# Candidates against TsaE, one replacement at a time

Our target is the tRNA threonylcarbamoyladenosine biosynthesis protein TsaE, from Bacillota.

Target sequence: MMNSLTTRTALELQQAGEHLGQLAMGGEVIILSGELGAGKTTFAQGVARGLGVTDYVTSPTFTLIHTYHGRLTLVHCDFYRLKNLQEAMDIGFLDYLVSDSIVLIEWGEAYIELMPKDYLHITIEPHGEGRLLQVSEGNSVLEKWVSTWQS

Starting binder, a 68-residue minibinder: SPSAAGSNTPAARRLRRAYARQIRAKLREYRRVKRRYKRRGGTDPALKAALDRLVRETLALVRKYWDA

Predicted structure:
């Protein structure tokens, strides 16, 4: 069985993120993959909303990491401009890997060596007018997320 | 979640906490060495080598934390 879900609109994509935020248990490390404009930040805004974050969530492209505090700490990362492993240390990324945070990483594909072996992957692709989200298997939070999502 | 996968015993939690303490100690050392490196112009090869070593050692501890 494929772990995937679909969304029809940008609002649904944000709602899919919100649903994940409501289910998150903490300690999840997730790479968000997709082309520029695929909706990674829209999805992350949804996750923040599902955690009860009230702050305005923006892409951390230039700051590399933003943290937000809700029911759990959301660590929203964008590694597009990350220069090397030392910079990841400089910005405190490794601290977040041993916390109860949920960690969402845009553009993390080139930096797998910084991730735990059991990191999780969500890929956002075009699907008609909406999106197809392909999702790692073997994680109970993600499996519940996919199985309870109704598009 | 990684923290819950087949290792939720009191002993496993105690081991993970011990690794977390070691990781945070390494990160404090890294920050101290980094400040010195910057104060010396960001070019000292011995301090650069120390920073690179601390990155590798910290990553190794993080992997042990996840494996516990």
């Amino acid at each position: 069985m494929m772990n995937s879900l679909t969304t029809r609109t940008a609002l649904e994509l944000q709602q899919a993120g919100e649903h994940l935020g409501q289910l998150a248990m903490g300690g999840e490390v997730i790479i968000l993959s997709g082309e520029l404009g695929a909706g990674k930040t829209t999805f992350a805004q949804g996750v923040a909303r599902g955690l009860g974050v009230t702050d305005y969530v923006t892409s951390p492209t230039f700051t590399l990491i933003h943290t937000y505090h809700g029911r759990l700490t959301l660590v929203h990362c964008d590694f597009y401009r990350l220069k090397n492993l030392q910079e990841a240390m400089d910005i405190g990324f490794l601290d977040y890997l041993v916390s109860d945070s949920i960690v969402l990483i845009e553009w993390g594909e080139a930096y797998i060596e910084l991730m735990p072996k059991d990191y999780l992957h969500i890929t956002i692709e075009p699907h008609g007018e909406g999106r197809l989200l392909q999702v790692s298997e073997g994680n109970s939070v993600l499996e519940k997320w996919v199985s309870t999502w109704q598009s | 979640s990684p923290s819950a996968a087949g290792s939720n015993t009191p002993a496993a939690r105690r081991l993970r906490r011990a690794y977390a303490r070691q990781i945070r100690a390494k990160l404090r050392e890294y920050r101290r060495v980094k400040r010195r490196y910057k104060r010396r112009g960001g070019t000292d090869p011995a301090l650069k080598a120390a920073l690179d070593r601390l990155v590798r050692e910290t990553l190794a501890l993080v992997r042990k934390y996840w494996d516990a």

Nothing here was measured in a lab: the structures are modelled, and each effect is called from how well a structure prediction model rates the interface.

1. The first candidate carries two replacements, leucine 27 to alanine and valine 62 to tyrosine. Its affinity probably sinks below that of the parent, here the starting design. On binder helix 2, Leu27 packs against target Met89, Leu94 and Asp95; Ala27 keeps only a faint contact with Asp95. On helix 3, Tyr62 gains Leu94, Leu97 and Val98, plus a hydrogen bond to the backbone of Leu114. The lost greasy surface at 27 may outweigh that, but the pair can't be separated. The parent stays.

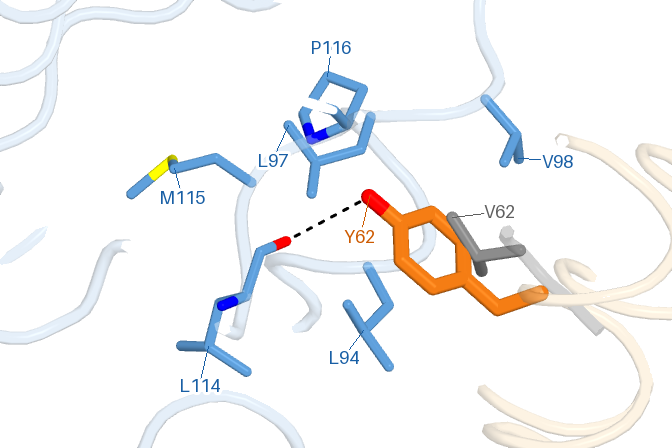
Valine 62 to tyrosine in close-up, with the old side chain gray, the new one orange, and target residues including Leu94, Leu97, Val98 and Leu114 blue. These views use one predicted model apiece and draw its polar contacts as dashes; the text counts only contacts that most of the models share.

2. Next, tryptophan 66 to arginine, near the end of helix 3. The consequence for complex formation is a predicted gain, and Arg66 joins the parent. Trp66 packs on the target's Val29, Leu97 and Pro116. Arg66 keeps Pro116, hydrogen-bonds to the backbone of Gly27 and Leu97, and forms a salt bridge with Asp118. A plausible reason is charge: arginine can pair with that aspartate and tryptophan cannot. The gain comes even though binder Arg31 loses its salt bridge with Asp95.

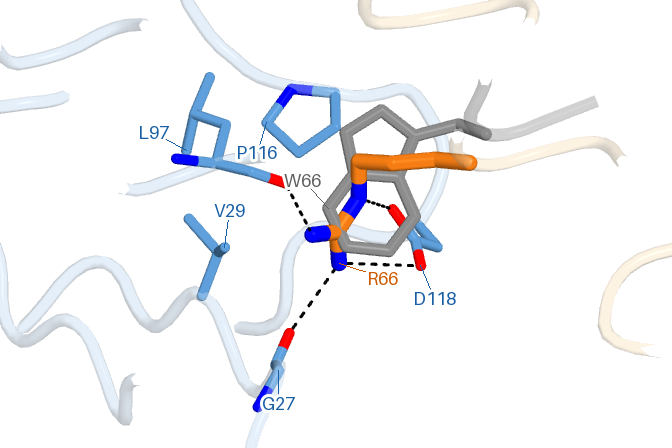
Tryptophan 66 to arginine in close-up, with target residues Gly27, Val29, Leu97, Pro116 and Asp118.

3. Now arginine 63 to methionine, also on helix 3. With this replacement present, predicted binding appears unaffected, and the parent stays. Arg63 hydrogen-bonds to the backbone of target Glu113 and Met115. Met63 gives up both bonds and packs on Met115 and Pro116 instead. Perhaps the greasy contact simply repays the lost polar ones.

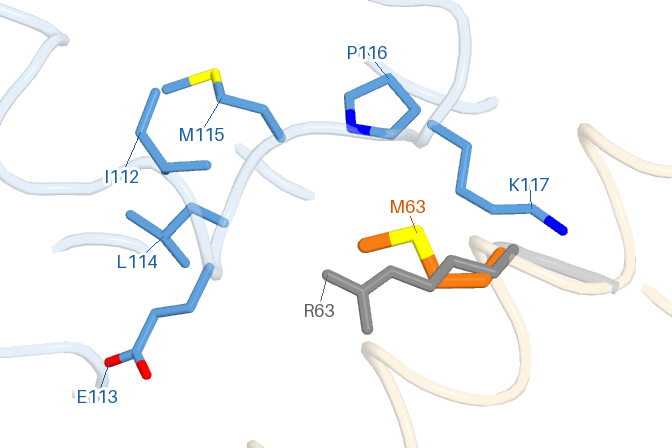
Arginine 63 to methionine in close-up, with target residues including Glu113, Met115, Pro116 and Lys117.

4. This candidate pairs tyrosine 30 to lysine with lysine 34 to phenylalanine, both on helix 2. According to the structural model, the pair decreases binding by a large margin, so neither is kept. In the parent, Tyr30 packs on target Met89 and hydrogen-bonds to Asp90 and to the backbone of Gln86, while Lys34 hydrogen-bonds to Gln86 and forms a salt bridge with Asp90. For the new side chains the model offers no placement we can trust, so we can't describe what replaces those contacts, or divide the blame.

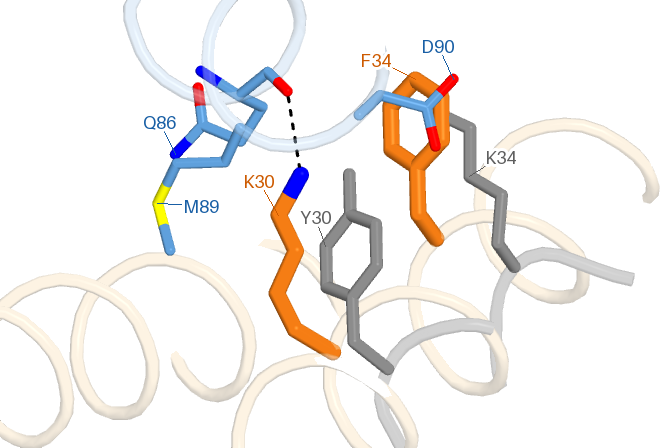
Tyrosine 30 to lysine and lysine 34 to phenylalanine in close-up, with target residues Gln86, Met89 and Asp90.

5. Here we have leucine 59 to tyrosine, in the middle of helix 3. In terms of predicted binding, it is a step backward from the parent, which stays. Leu59 packs on target Leu114; Tyr59 reaches Leu85 and Leu94 as well. So the local contacts grow while the prediction falls. Elsewhere, Lys34 loses its hydrogen bond to Gln86, and Leu51 and Val62 lose packing. Perhaps the larger side chain costs more in its surroundings than it earns locally.

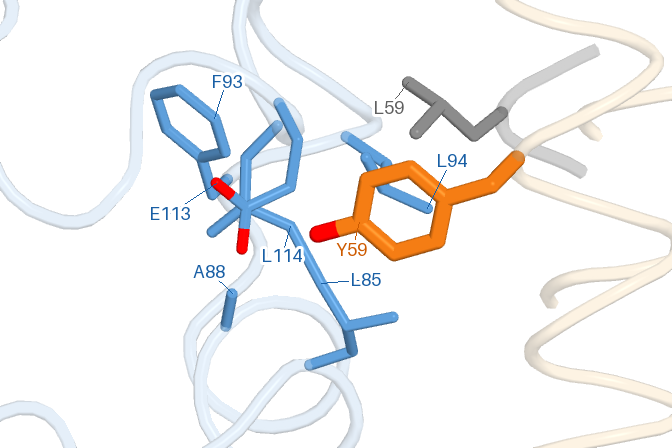
Leucine 59 to tyrosine in close-up, with target residues including Leu85, Leu94 and Leu114.

6. Back to position 66, with arginine 66 to glutamine. The affinity probably sinks far below the parent's, and Arg66 stays. Gln66 still packs on target Pro116 and still hydrogen-bonds to the backbone of Leu97. What disappears is the bond to the backbone of Gly27 and the salt bridge with Asp118. Glutamine is polar but uncharged, so the missing charge is a likely part of the cost.

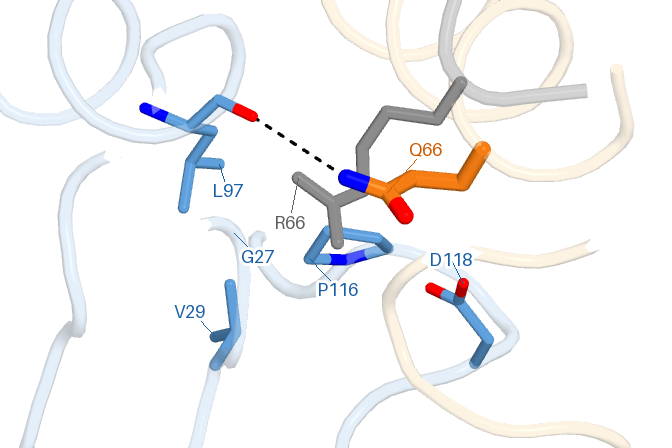
Arginine 66 to glutamine in close-up, with target residues Gly27, Val29, Leu97, Pro116 and Asp118.

7. The next replacement is lysine 64 to leucine, on helix 3. Its consequence for complex formation is, by prediction, no difference, and the parent keeps Lys64. Neither side chain makes a steady contact with the target. A swap from charged to greasy probably matters little to binding where the target is out of reach.

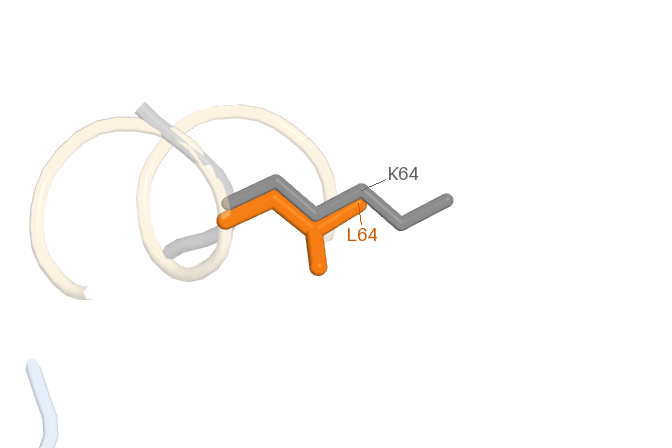
Lysine 64 to leucine in close-up, with no target residue near enough to be drawn.

8. Consider leucine 51 to phenylalanine, toward the start of helix 3. With it in place, predicted binding appears diminished, so Leu51 remains. Both side chains pack on target Gln86, so the direct contact looks much the same. The visible change is at binder Lys34, which loses its hydrogen bond to Gln86 and packs on Asp90. The bulkier ring may be crowding the area around that glutamine.

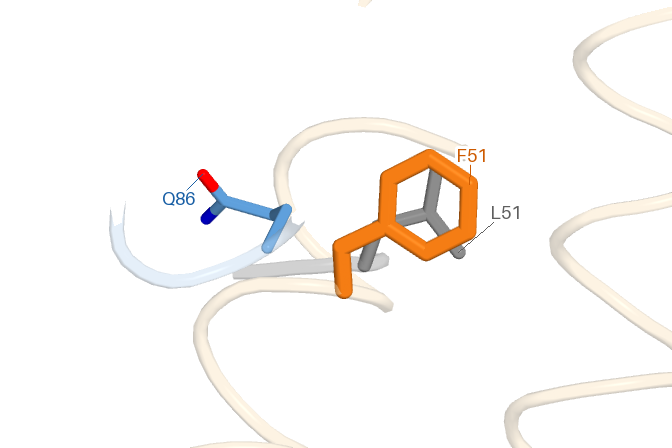
Leucine 51 to phenylalanine in close-up, with target residue Gln86.

9. This candidate combines threonine 58 to phenylalanine and tyrosine 65 to phenylalanine, both on helix 3. According to the structural model, the pair decreases binding, and the parent is unchanged. Yet Phe58 packs on target Met89 and Leu94 just as Thr58 does, and Phe65 packs on Val98 just as Tyr65 does. Binder Arg56 even gains a salt bridge with Glu113, while Leu27 loses its packing on Met89. These contacts don't account for the drop, and the pair leaves open which replacement causes it.

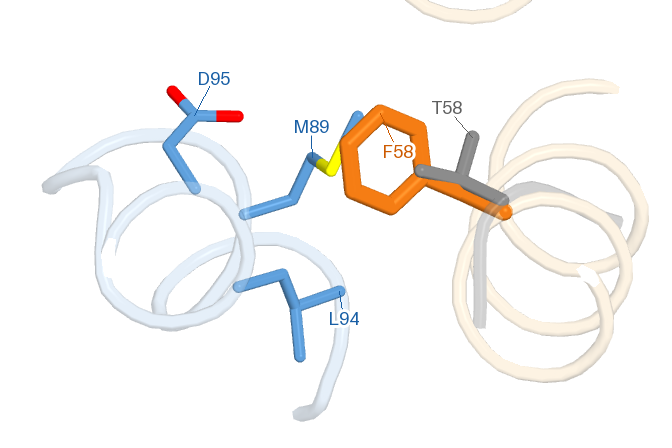
Threonine 58 to phenylalanine in close-up, with target residues Met89, Leu94 and Asp95.

10. Two more together: leucine 51 to methionine and arginine 66 to phenylalanine. In terms of predicted binding, this is a step backward from the parent, which stays. Met51 has only slight contact with target Gln86. Phe66 packs on Leu97 and Pro116 but loses every polar contact of Arg66, including the salt bridge with Asp118. Tyr30, Lys34 and Asp52 also lose hydrogen bonds to Gln86. An uncharged ring can't replace arginine's charge, though the shares of the two replacements remain unknown.

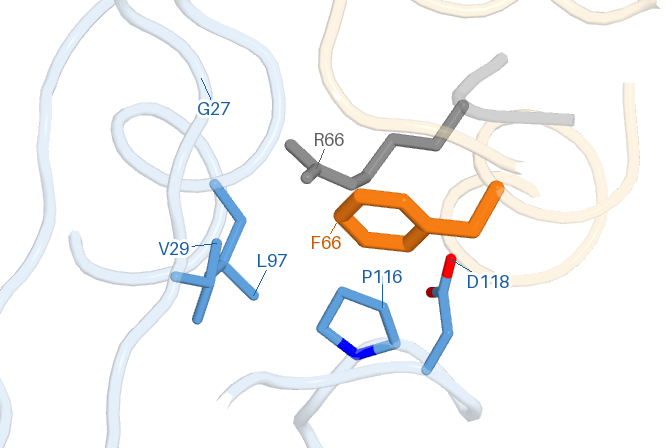
Arginine 66 to phenylalanine in close-up, with target residues Gly27, Val29, Leu97, Pro116 and Asp118.

11. On helix 2, leucine 27 to histidine comes with lysine 34 to tyrosine. The affinity probably sinks below the parent's, and neither is carried forward. His27 keeps the packing on target Met89 but loses Asp95. Tyr34 has only a weak contact with Asp90, where Lys34 forms a salt bridge, and the hydrogen bond to Gln86 is gone. Losing a positive charge opposite an aspartate is a reasonable suspect, but only a suspect.

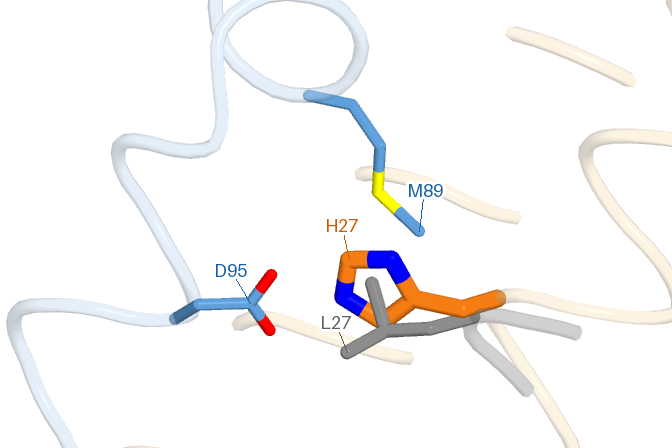
Leucine 27 to histidine in close-up, with target residues Met89 and Asp95.

12. We return to position 63 with arginine 63 to glutamine. The consequence for complex formation is a predicted gain, and Gln63 enters the parent. Arg63 hydrogen-bonds to the backbone of target Glu113 and Met115; Gln63 instead packs on Pro116 and Lys117 and hydrogen-bonds to the backbone of Lys117. Glutamine removes a positive charge near a target lysine and stays polar. Methionine, which came out level here, does only the first, so the combination may be what helps.

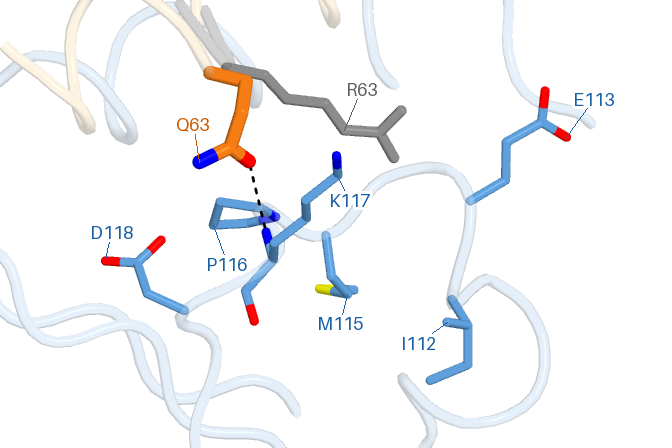
Arginine 63 to glutamine in close-up, with target residues including Glu113, Met115, Pro116 and Lys117.

13. Tyrosine 65 to phenylalanine now comes alone. In its presence, predicted binding appears unaffected, and the parent keeps Tyr65. The ring still packs on target Val98; only the hydrogen bond to that residue's backbone goes. The hydroxyl seems dispensable. This shifts suspicion for the earlier double replacement toward phenylalanine 58, though that pair was tried on a different parent.

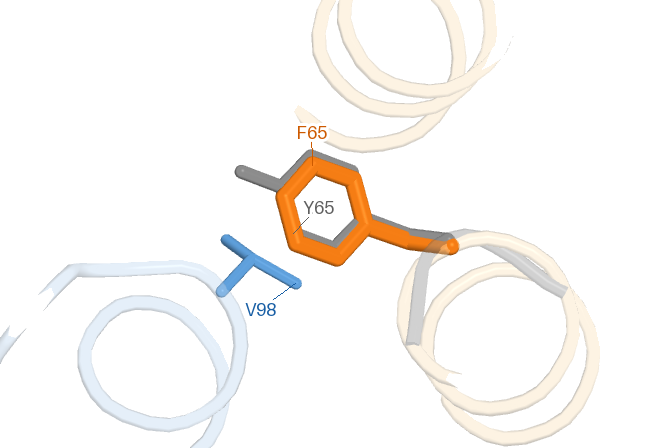
Tyrosine 65 to phenylalanine in close-up, with target residue Val98.

14. Isoleucine 23 to leucine sits on helix 2. According to the structural model, it leaves binding unaffected, and Ile23 stays. Ile23 has slight contact with target Val98, while Leu23 packs on both Val98 and Asp95. Meanwhile Gln63 loses its packing on Pro116. The two side chains are equally greasy and similar in size, which fits a small effect.

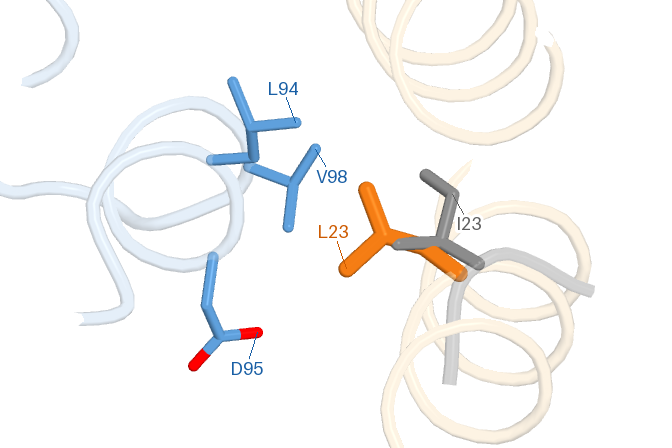
Isoleucine 23 to leucine in close-up, with target residues Leu94, Asp95 and Val98.

15. Serine 1 to lysine and alanine 4 to lysine arrive together, in the leading loop and on helix 1. In terms of predicted binding, they are neither a gain nor a loss, and the parent stays. None of the side chains, old or new, holds a steady target contact. The two added charges apparently find no partner.

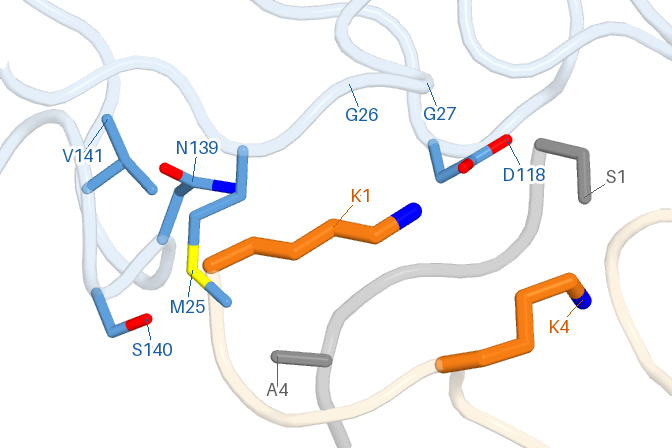
Serine 1 to lysine and alanine 4 to lysine, the old binder laid onto the new pose, with target residues including Met25, Asp118 and Asn139.

16. In the same loop, we try proline 2 to glycine. The affinity probably stays level with the parent's, which is retained. Neither residue touches the target steadily. Glycine is more flexible than proline, but here that seems not to matter.

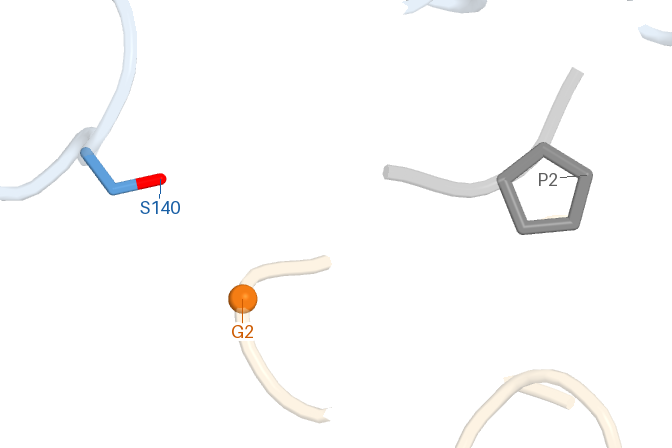
Proline 2 to glycine, the old binder laid onto the new pose, with target residue Ser140.

17. This candidate joins alanine 20 to leucine, on helix 2, with lysine 48 to asparagine, on helix 3. The consequence for complex formation is a predicted gain, and both enter the parent. Ala20 has no steady contact; Leu20 packs on target Val98. Lys48 has slight contact with Gln86; Asn48 hydrogen-bonds to it through both side chain and backbone. Added greasy surface and a polar match are each plausible contributors, but the pair doesn't say which matters more.

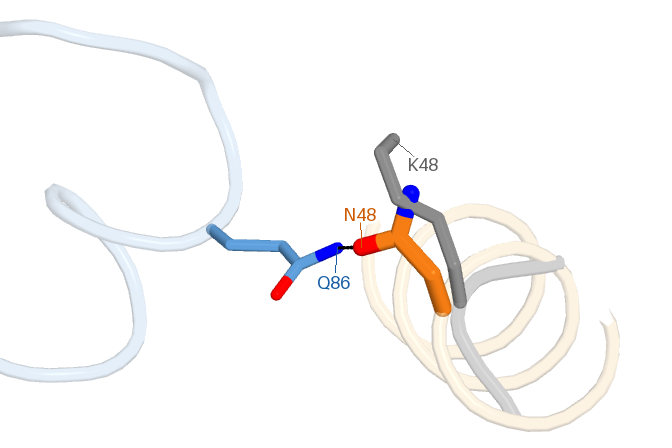
Lysine 48 to asparagine in close-up, with target residue Gln86.

18. Finally for helix 2, tyrosine 30 to leucine. In its presence, predicted binding appears greatly diminished, and Tyr30 stays. Leu30 still packs on target Met89, but the hydrogen bonds to Asp90 and to the backbone of Gln86 are gone. Val55 also loses its packing on Gln86 and Met89. Leucine has no polar group to replace the hydroxyl, which probably explains much of the loss.

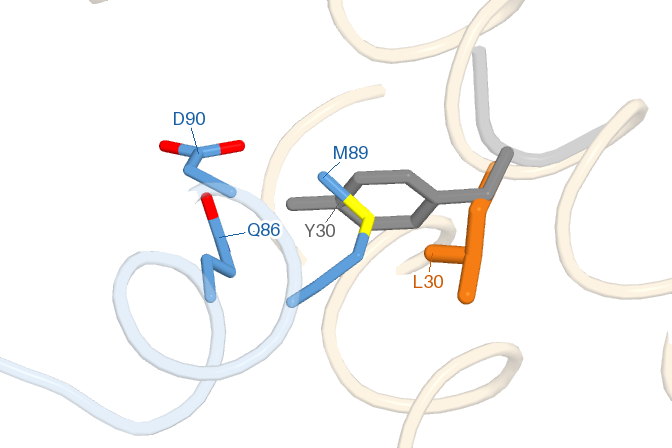
Tyrosine 30 to leucine in close-up, with target residues Gln86, Met89 and Asp90.

The overall best is therefore the parent with Leu20, Asn48, Gln63 and Arg66, predicted to bind far better than the starting design.

Best design: SPSAAGSNTPAARRLRRAYLRQIRAKLREYRRVKRRYKRRGGTDPALNAALDRLVRETLALVQKYRDA

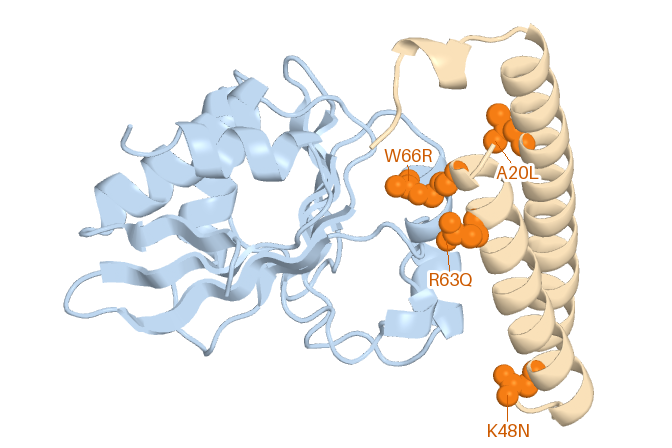
The whole complex, target pale blue and binder pale orange, with the side chains that differ from the start as orange spheres.

So what does this target want from a binder? The predictions favor arginine at 66, facing Asp118: tryptophan, glutamine and phenylalanine all fare worse, the last alongside another replacement. They favor tyrosine at 30, which combines packing on Met89 with hydrogen bonds; leucine keeps only the packing. Lysine at 34 suits Gln86 and Asp90, though its replacements were only tried in pairs.

Along the greasy helical surface, leucine looks best at 51 and 59, and probably at 27, where the evidence is again from pairs. Extra bulk there is a risk, even when it adds contacts. At 63, an uncharged polar side chain is favored beside Lys117. Leucine at 20 and asparagine at 48 help as a pair. Position 65 needs its ring more clearly than its hydroxyl. Avoid giving up charge opposite Asp118, and expect little from the positions tried that don't reach the target.